A binder for the Ig-like SoxY domain-containing protein faces a mixed chemical problem. The site offers β-strand backbone that can accept and donate hydrogen bonds, aromatic and aliphatic side chains that need cover from water, and charged groups nearby. The effects described here come from a structural model, so structures and outcomes alike are plausible predictions that no measurement has verified.

Target sequence: MTLDRRHFLRGAAVSVALVLVSPSALRAAQGTEWEDWRDGILDGREATEGGIDLDLPNIAENGAQVPLGVRIDNPMTEDDHVRAIHVIATRNPAPDIGSFHLTPHLARAEAFTRIRLAEEQEILVLAELSDGRVLAQAARITVSVGGCAT

Starting 66-residue minibinder: MFLYFKDYYAKIERDYDENGELVRFEVYIYDKKTNKKILSFSLSPELSIKEIKEMLEEDYGLEAED

Co-folded model of the target and the binder:
């Protein structure tokens, strides 16, 4: 099983005229865009759990204005830095809610944003390191009033 | 468009799909002295420009230009 089928169509070189329908393919219609987005970022790499400090509330009364902070303890040098941080909403209509591309000119490996969440869900954060490793951290948040309309 | 801060400037671009619908804001942060890009990010189009500016000021600590 290859990750190529789970990449977004952008950059796919394989013309798949027909996807063989199997029980997994019927369940794959239930597979979400977030898994495909995640797999595209991973690009065949395996993520390591941990090493990411997430500042995300457990409960947001209003899903339209949810603060998120991401911090990684990293020296941020030319040879050892966080290259990218990706924030994935696993139950939003569009899962790719933010991507942050850092340089070693930054003193700290941090990303901050305001996010809109449609409903209670897990937020998946992936961090790509300059040496090719990927760190992963998930956190669940409850949302009383959903903030995402599209 | 550009936003200017004391030590940095931000370029904000709108990214559209094939149907002309806004799909992302692309934000690029540059050091004013060196003109080097130090940070960029791709954000959900559900945020407003005002919210992006507030995020840069409040969360990233970019100081307003005098």
């Amino acid at each position: 099983m290859t990750l190529d089928r789970r990449h977004f169509l952008r950059g796919a070189a394989v013309s798949v005229a027909l996807v063989l329908v199997s029980p997994s393919a019927l369940r794959a219609a239930q597979g979400t865009e977030w898994e495909d987005w995640r797999d595209g970022i991973l690009d065949g790499r395996e993520a390591t759990e941990g090493g990411i400090d997430l500042d995300l509330p457990n409960i947001a009364e209003n899903g339209a204005q949810v603060p998120l902070g991401v911090r990684i303890d990293n020296p941020m040098t030319e040879d050892d830095h966080v290259r990218a941080i990706h924030v994935i909403a696993t139950r939003n209509p569009a899962p790719d809610i933010g991507s942050f591309h850092l340089t070693p000119h930054l003193a700290r490996a941090e990303a901050f944003t305001r996010i809109r969440l449609a409903e209670e869900q897990e937020i998946l954060v992936l961090a790509e390191l300059s040496d090719g490793r990927v760190l992963a951290q998930a956190a669940r948040i409850t949302v009383s009033v959903g903030g995402c309309a599209t | 468009m550009f936003l200017y801060f004391k030590d940095y400037y931000a370029k904000i671009e709108r990214d559209y799909d094939e149907n002309g619908e806004l799909v992302r804001f692309e934000v690029y942060i540059y050091d004013k002295k060196t003109n080097k890009k130090i940070l960029s990010f791709s954000l959900s189009p559900e945020l407003s420009i005002k919210e992006i500016k507030e995020m840069l000021e409040e969360d990233y600590g970019l100081e307003a230009e005098d």

The binder's fourth strand initially pairs with target residues Ile97 to Thr103, while its helix lies over target Phe112 to Arg116. Every change is made in the binder, and each trial is compared with the working design, the best so far.

## Trial 1

Changing glutamate 46 to lysine, glutamate 51 to glutamine, aspartate 59 to lysine and tyrosine 60 to arginine makes the modelled interaction much weaker. No reliable pose emerges. Binder Glu51 and Asp59 had formed salt bridges with target Arg116 and Arg114, so removing acids and adding positive charge plausibly causes repulsion.

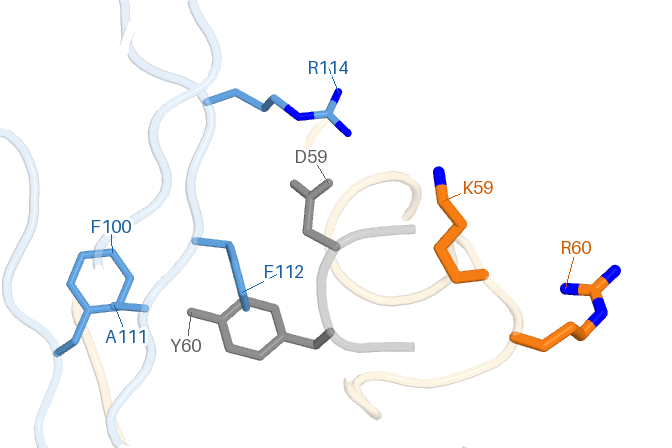
Tyrosine 60 to arginine and aspartate 59 to lysine are overlaid on the earlier pose near target Phe112 and Arg114, with old side chains gray, new ones orange and target residues blue. Here and below, any dashes link polar atoms that lie close in one sampled model; the text goes by what most predictions agree on, which may be fewer bonds.

## Trial 2

Leucine 43 to valine, glutamate 46 to serine and tyrosine 60 to aspartate are together predicted to be deleterious. The binder adopts a different pose. Strand residue 43 leaves target Phe100, loop residue 46 only grazes Arg116, and helix residue 60 loses its packing and hydrogen bond to Phe112.

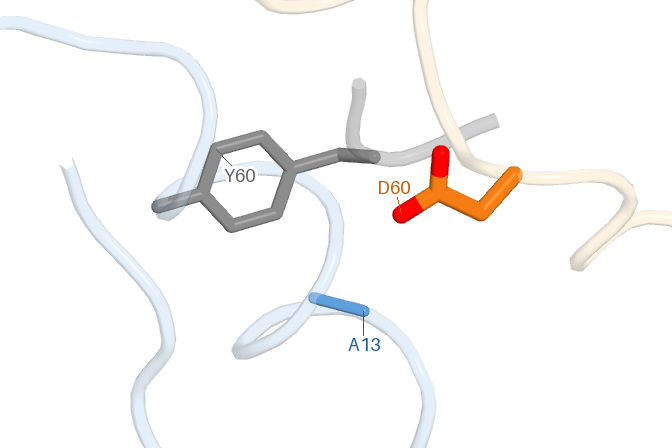
Tyrosine 60 to aspartate is shown with target Ala13, the old binder overlaid on the new pose.

## Trial 3

With glutamate 46 to tryptophan, methionine 55 to tyrosine and tyrosine 60 to glutamine, the design is a poorer predicted binder. In a shifted pose, binder Tyr55 reaches target Phe112, but Gln60 keeps only the hydrogen bond to that residue's backbone. The binder's strand also loses packing on Phe100 and Leu106, which may outweigh the gain.

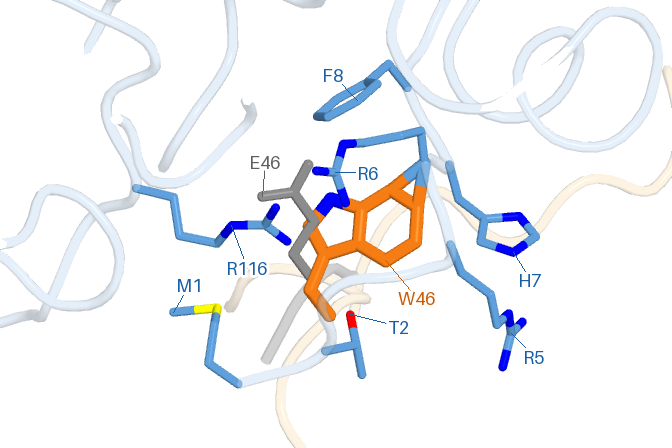
Glutamate 46 to tryptophan is shown with target Arg116 and N-terminal residues including Phe8, the old binder overlaid on the new pose.

## Trial 4

The combination of arginine 24 to leucine, glutamate 46 to lysine, leucine 47 to glutamine and aspartate 59 to serine is predicted to be neutral, and is not kept. Salt bridges to target Asp96 and Arg114 vanish, and binder Lys46 sits near the like-charged Arg116. The pose shifts, and new packing of binder Leu24 on target Val21, Pro23 and Leu26 may compensate.

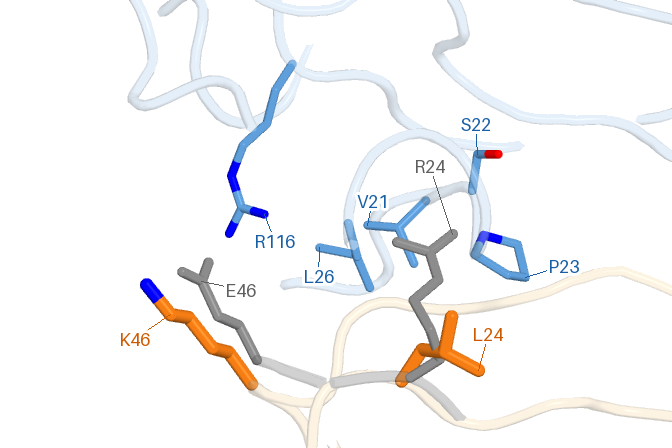
Arginine 24 to leucine and glutamate 46 to lysine are shown with target Val21, Pro23, Leu26 and Arg116, the old binder overlaid on the new pose.

## Trial 5

Arginine 24 to glutamate, glutamate 51 to leucine and tyrosine 60 to phenylalanine are computed to be strongly unfavorable. The model cannot place the binder with confidence. Both salt bridges, to target Asp96 and Arg116, lose their binder partner, and phenylalanine lacks the hydroxyl that could bond to the Phe112 backbone.

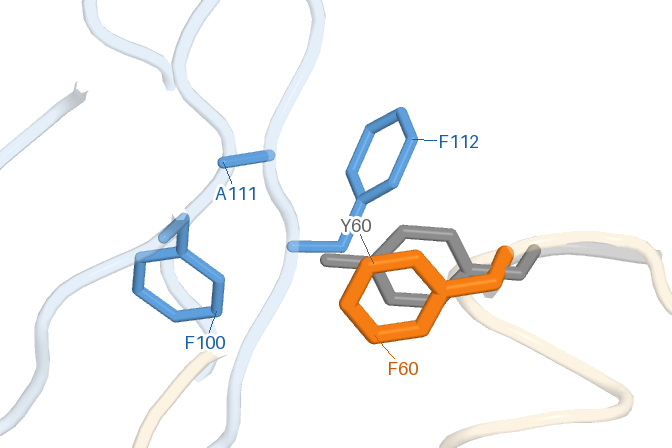
Tyrosine 60 to phenylalanine is overlaid on the earlier pose beside target Phe100, Ala111 and Phe112.

## Trial 6

After glutamate 46 to asparagine, leucine 47 to tyrosine and glutamate 58 to tyrosine, the design is expected to be a weaker binder. Binder Tyr47 gains packing on target Ile97 and hydrogen bonds to Thr113 and the Arg114 backbone. However, positions 46 and 58 lose their hold on Arg116 and Arg114, apparently the greater cost.

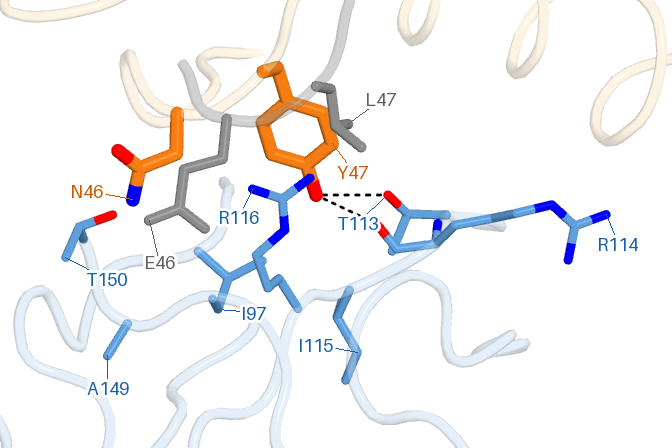
Leucine 47 to tyrosine and glutamate 46 to asparagine are shown with target Ile97, Thr113, Arg114 and Arg116.

## Trial 7

The modelled interaction gets far weaker with isoleucine 38 to aspartate, serine 40 to isoleucine and glutamate 46 to tyrosine. No dependable pose remains. Binder positions 38 and 40 had bonded through their backbones to target Thr103 and His101, and added charge or bulk may disturb that pairing.

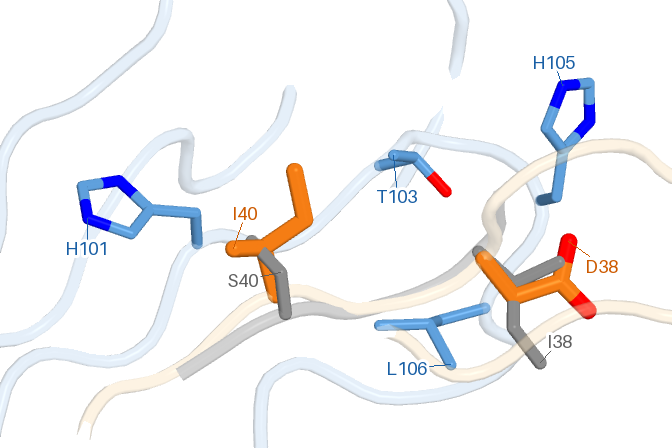
Isoleucine 38 to aspartate and serine 40 to isoleucine are overlaid on the earlier pose near target His101, Thr103, His105 and Leu106.

## Trial 8

Leucine 43 to asparagine, glutamate 51 to alanine and methionine 55 to tyrosine yield a much poorer predicted binder. The pose is unresolved. A polar amide replaces the leucine that covered target Phe100, and alanine cannot form a salt bridge with Arg116; either could contribute.

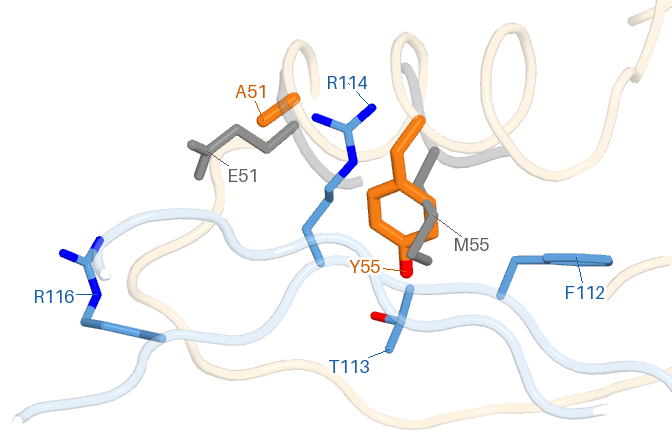
Methionine 55 to tyrosine and glutamate 51 to alanine are shown with target Phe112, Thr113, Arg114 and Arg116.

## Trial 9

Lysine 37 to glutamine, leucine 47 to arginine and glutamate 58 to aspartate are predicted to be deleterious. The binder's placement becomes uncertain. Its Leu47 and Glu58 had both engaged target Arg114, which may be poorly served by a like charge and a shorter acid.

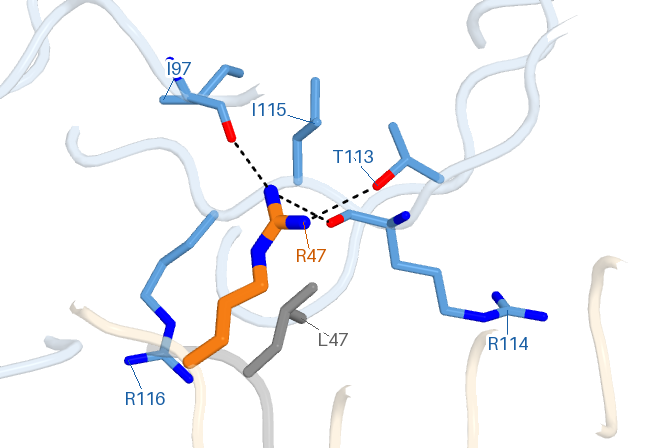
Leucine 47 to arginine is shown with target Ile97, Arg114 and Arg116.

## Trial 10

Combining leucine 39 to threonine, glutamate 51 to aspartate and tyrosine 60 to aspartate is computed to be highly unfavorable. No trustworthy pose is found. The binder probably misses the nonpolar surface that Leu39 presented to target Leu102 and Leu106, and Tyr60 to Phe112.

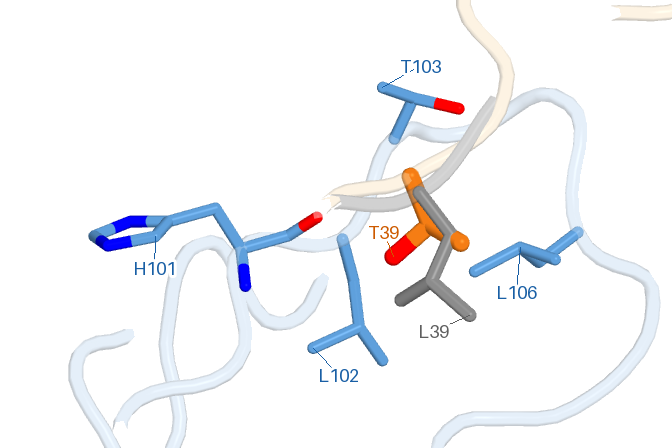
Leucine 39 to threonine is overlaid on the earlier pose near target Leu102 and Leu106.

## Trial 11

Lysine 36 to arginine, leucine 39 to glutamine, serine 42 to glutamine and tyrosine 60 to tryptophan give a design expected to be a far weaker binder. Again the pose is uncertain. Binder position 39 turns polar where it had met two target leucines, and tryptophan may fit poorly against Phe112.

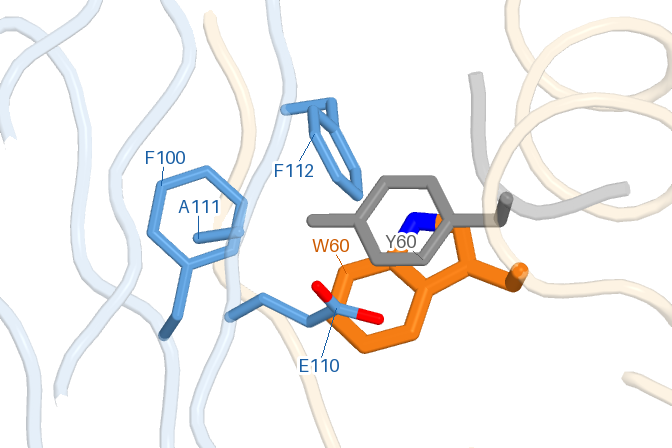
Tyrosine 60 to tryptophan is shown with target Phe100, Glu110, Ala111 and Phe112.

## Trial 12

With lysine 37 to histidine, serine 40 to threonine and glutamate 46 to glutamine, the modelled interaction gets weaker. Binder positions 37 and 40 keep their contacts, but the uncharged Gln46 only brushes target Arg116. Neighbouring binder residues release Phe100, Ile97 and Arg114, suggesting that this end of the interface loosens.

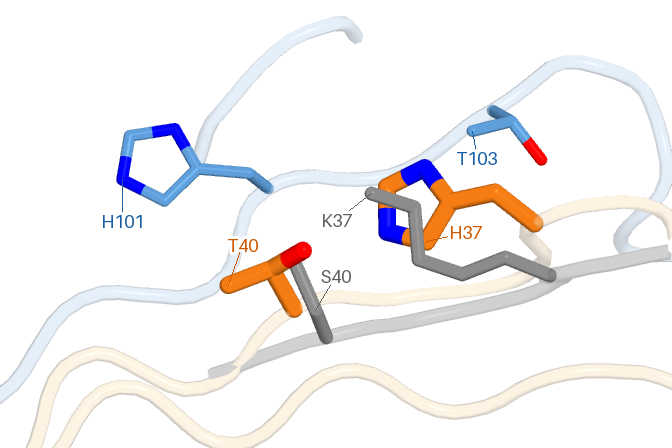
Serine 40 to threonine and lysine 37 to histidine are shown with target His101 and Thr103.

## Trial 13

Lysine 36 to asparagine, leucine 43 to phenylalanine and methionine 55 to serine make a poorer predicted binder. Binder Asn36 now packs on target His105, and Phe43 reaches Thr113 as well as Phe100. Yet the small Ser55 gives up packing on Thr113 and binder Leu47 leaves Arg114, perhaps leaving this face underfilled.

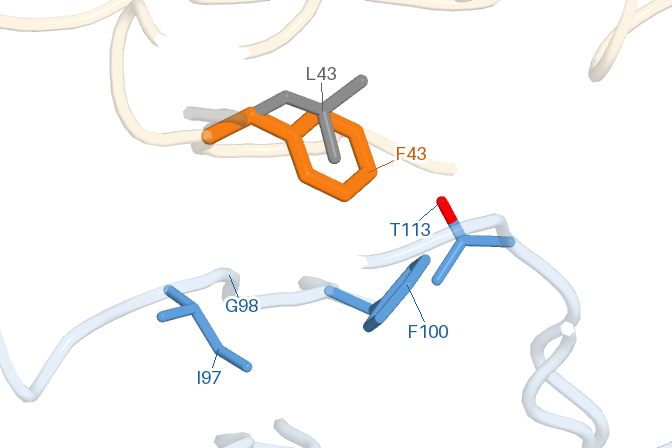
Leucine 43 to phenylalanine is shown with target Ile97, Gly98, Phe100 and Thr113.

## Trial 14

Serine 40 to aspartate, glutamate 51 to tryptophan and aspartate 59 to glutamate are computed to be unfavorable. Binder Asp40 adds a hydrogen bond to target His101, and Trp51 packs on Arg114. Those gains seem not to repay the lost salt bridges from positions 51 and 59 and the lost bonds to the Asp96 and Ile97 backbone.

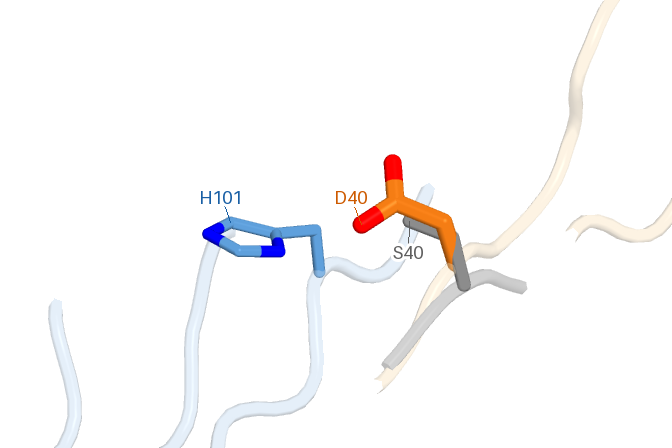
Serine 40 to aspartate is shown with target His101.

## Trial 15

Lysine 36 to glutamate, lysine 37 to leucine and glutamate 46 to aspartate are predicted to be beneficial, and all three enter the working design. The contacts do not explain this: binder positions 36 and 37 still skim target His105, and Asp46 engages Arg116 as glutamate did. A more negative binder may simply suit this arginine-bearing site.

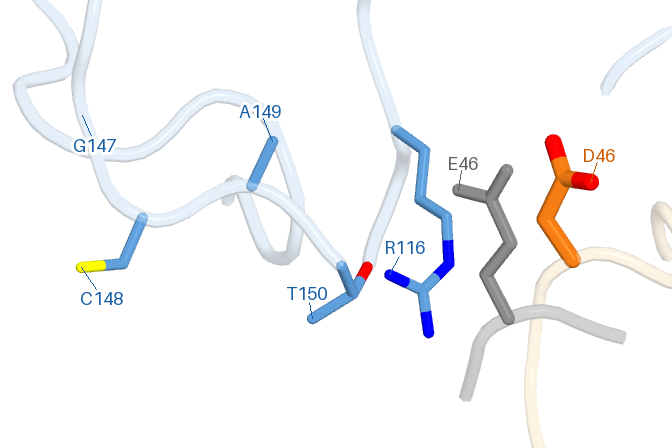
Glutamate 46 to aspartate is shown with target Arg116 and Gly147 to Thr150.

## Trial 16

The modelled interaction gets much stronger with leucine 39 to isoleucine, methionine 55 to phenylalanine and aspartate 59 to glutamate, which are all carried forward. In a shifted pose, binder Ile39 extends from target Leu102 to Leu106 and Ala111, while Phe55 spreads from Thr113 to Phe112 and Arg114. This broader packing plausibly outweighs the lost salt bridge at position 59 and lost contacts with Asp96, Ile97 and Phe100. No single change can be credited, and glutamate 59 also appeared in an unfavorable combination in trial 14.

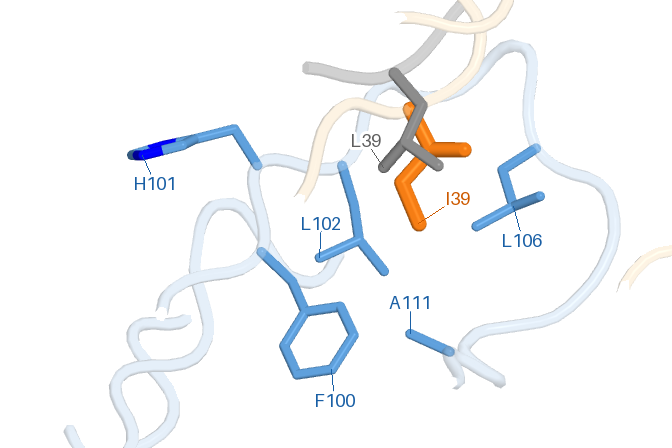
Leucine 39 to isoleucine is shown with target Leu102, Leu106 and Ala111.

## Trial 17

Aspartate 31 to glutamate, isoleucine 38 to leucine, serine 40 to alanine and serine 42 to threonine give a better predicted binder, and all are retained. Binder position 31 has no lasting target contact, while 38, 40 and 42 keep their hydrogen bonds to target Thr103, His101 and Ser99. Binder Tyr60 gains packing on Ala111, but contacts with His105, Gly98 and Asp96 are lost, so the reason for the gain is unclear.

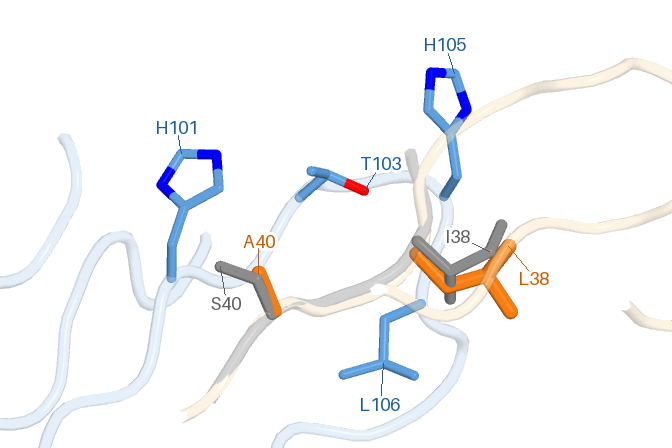
Isoleucine 38 to leucine and serine 40 to alanine are shown with target His101, Thr103, His105 and Leu106.

## What the target favors

The best design combines the changes of trials 15, 16 and 17. It has a confidently modelled interface and is expected to be a much stronger binder than the start.

Final sequence: MFLYFKDYYAKIERDYDENGELVRFEVYIYEKKTNELLIAFTLSPDLSIKEIKEFLEEEYGLEAED

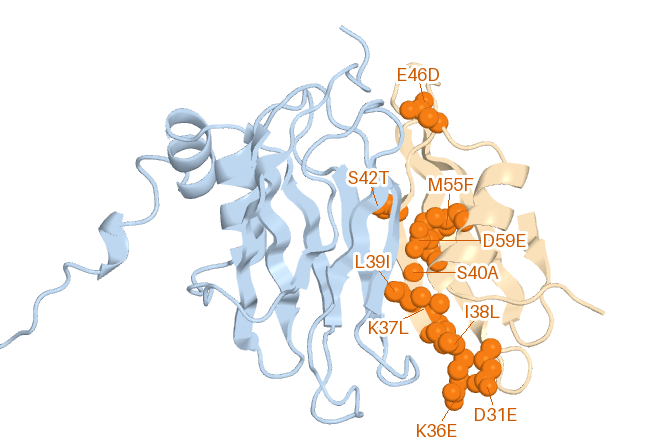
The final complex is shown with the target pale blue, the binder pale orange and side chains that differ from the start as orange spheres.

The predictions favor a binder strand that pairs through positions 38, 40 and 42 with target Thr103, His101 and Ser99, with leucine, alanine and threonine serving well. Between and beside these they favor nonpolar side chains: isoleucine at 39 against Leu102, Leu106 and Ala111, phenylalanine at 41 against Phe100, and leucine at 43 against Thr113 and Arg114. On the binder's helix, Phe55 and Tyr60 cover target Phe112, and the tyrosine also bonds to its backbone. Binder Asp46 and Glu59 form salt bridges with target Arg116 and Arg114 in the final model.

The predictions discourage polar residues at binder positions 39 and 43, replacing Tyr60 or Glu51, and generally trading acids for neutral or basic groups near the target's arginines, although one such variant breaks even in a shifted pose. At position 55, phenylalanine fares better than tyrosine or serine. Because every trial combines several changes, each of these preferences is an inference.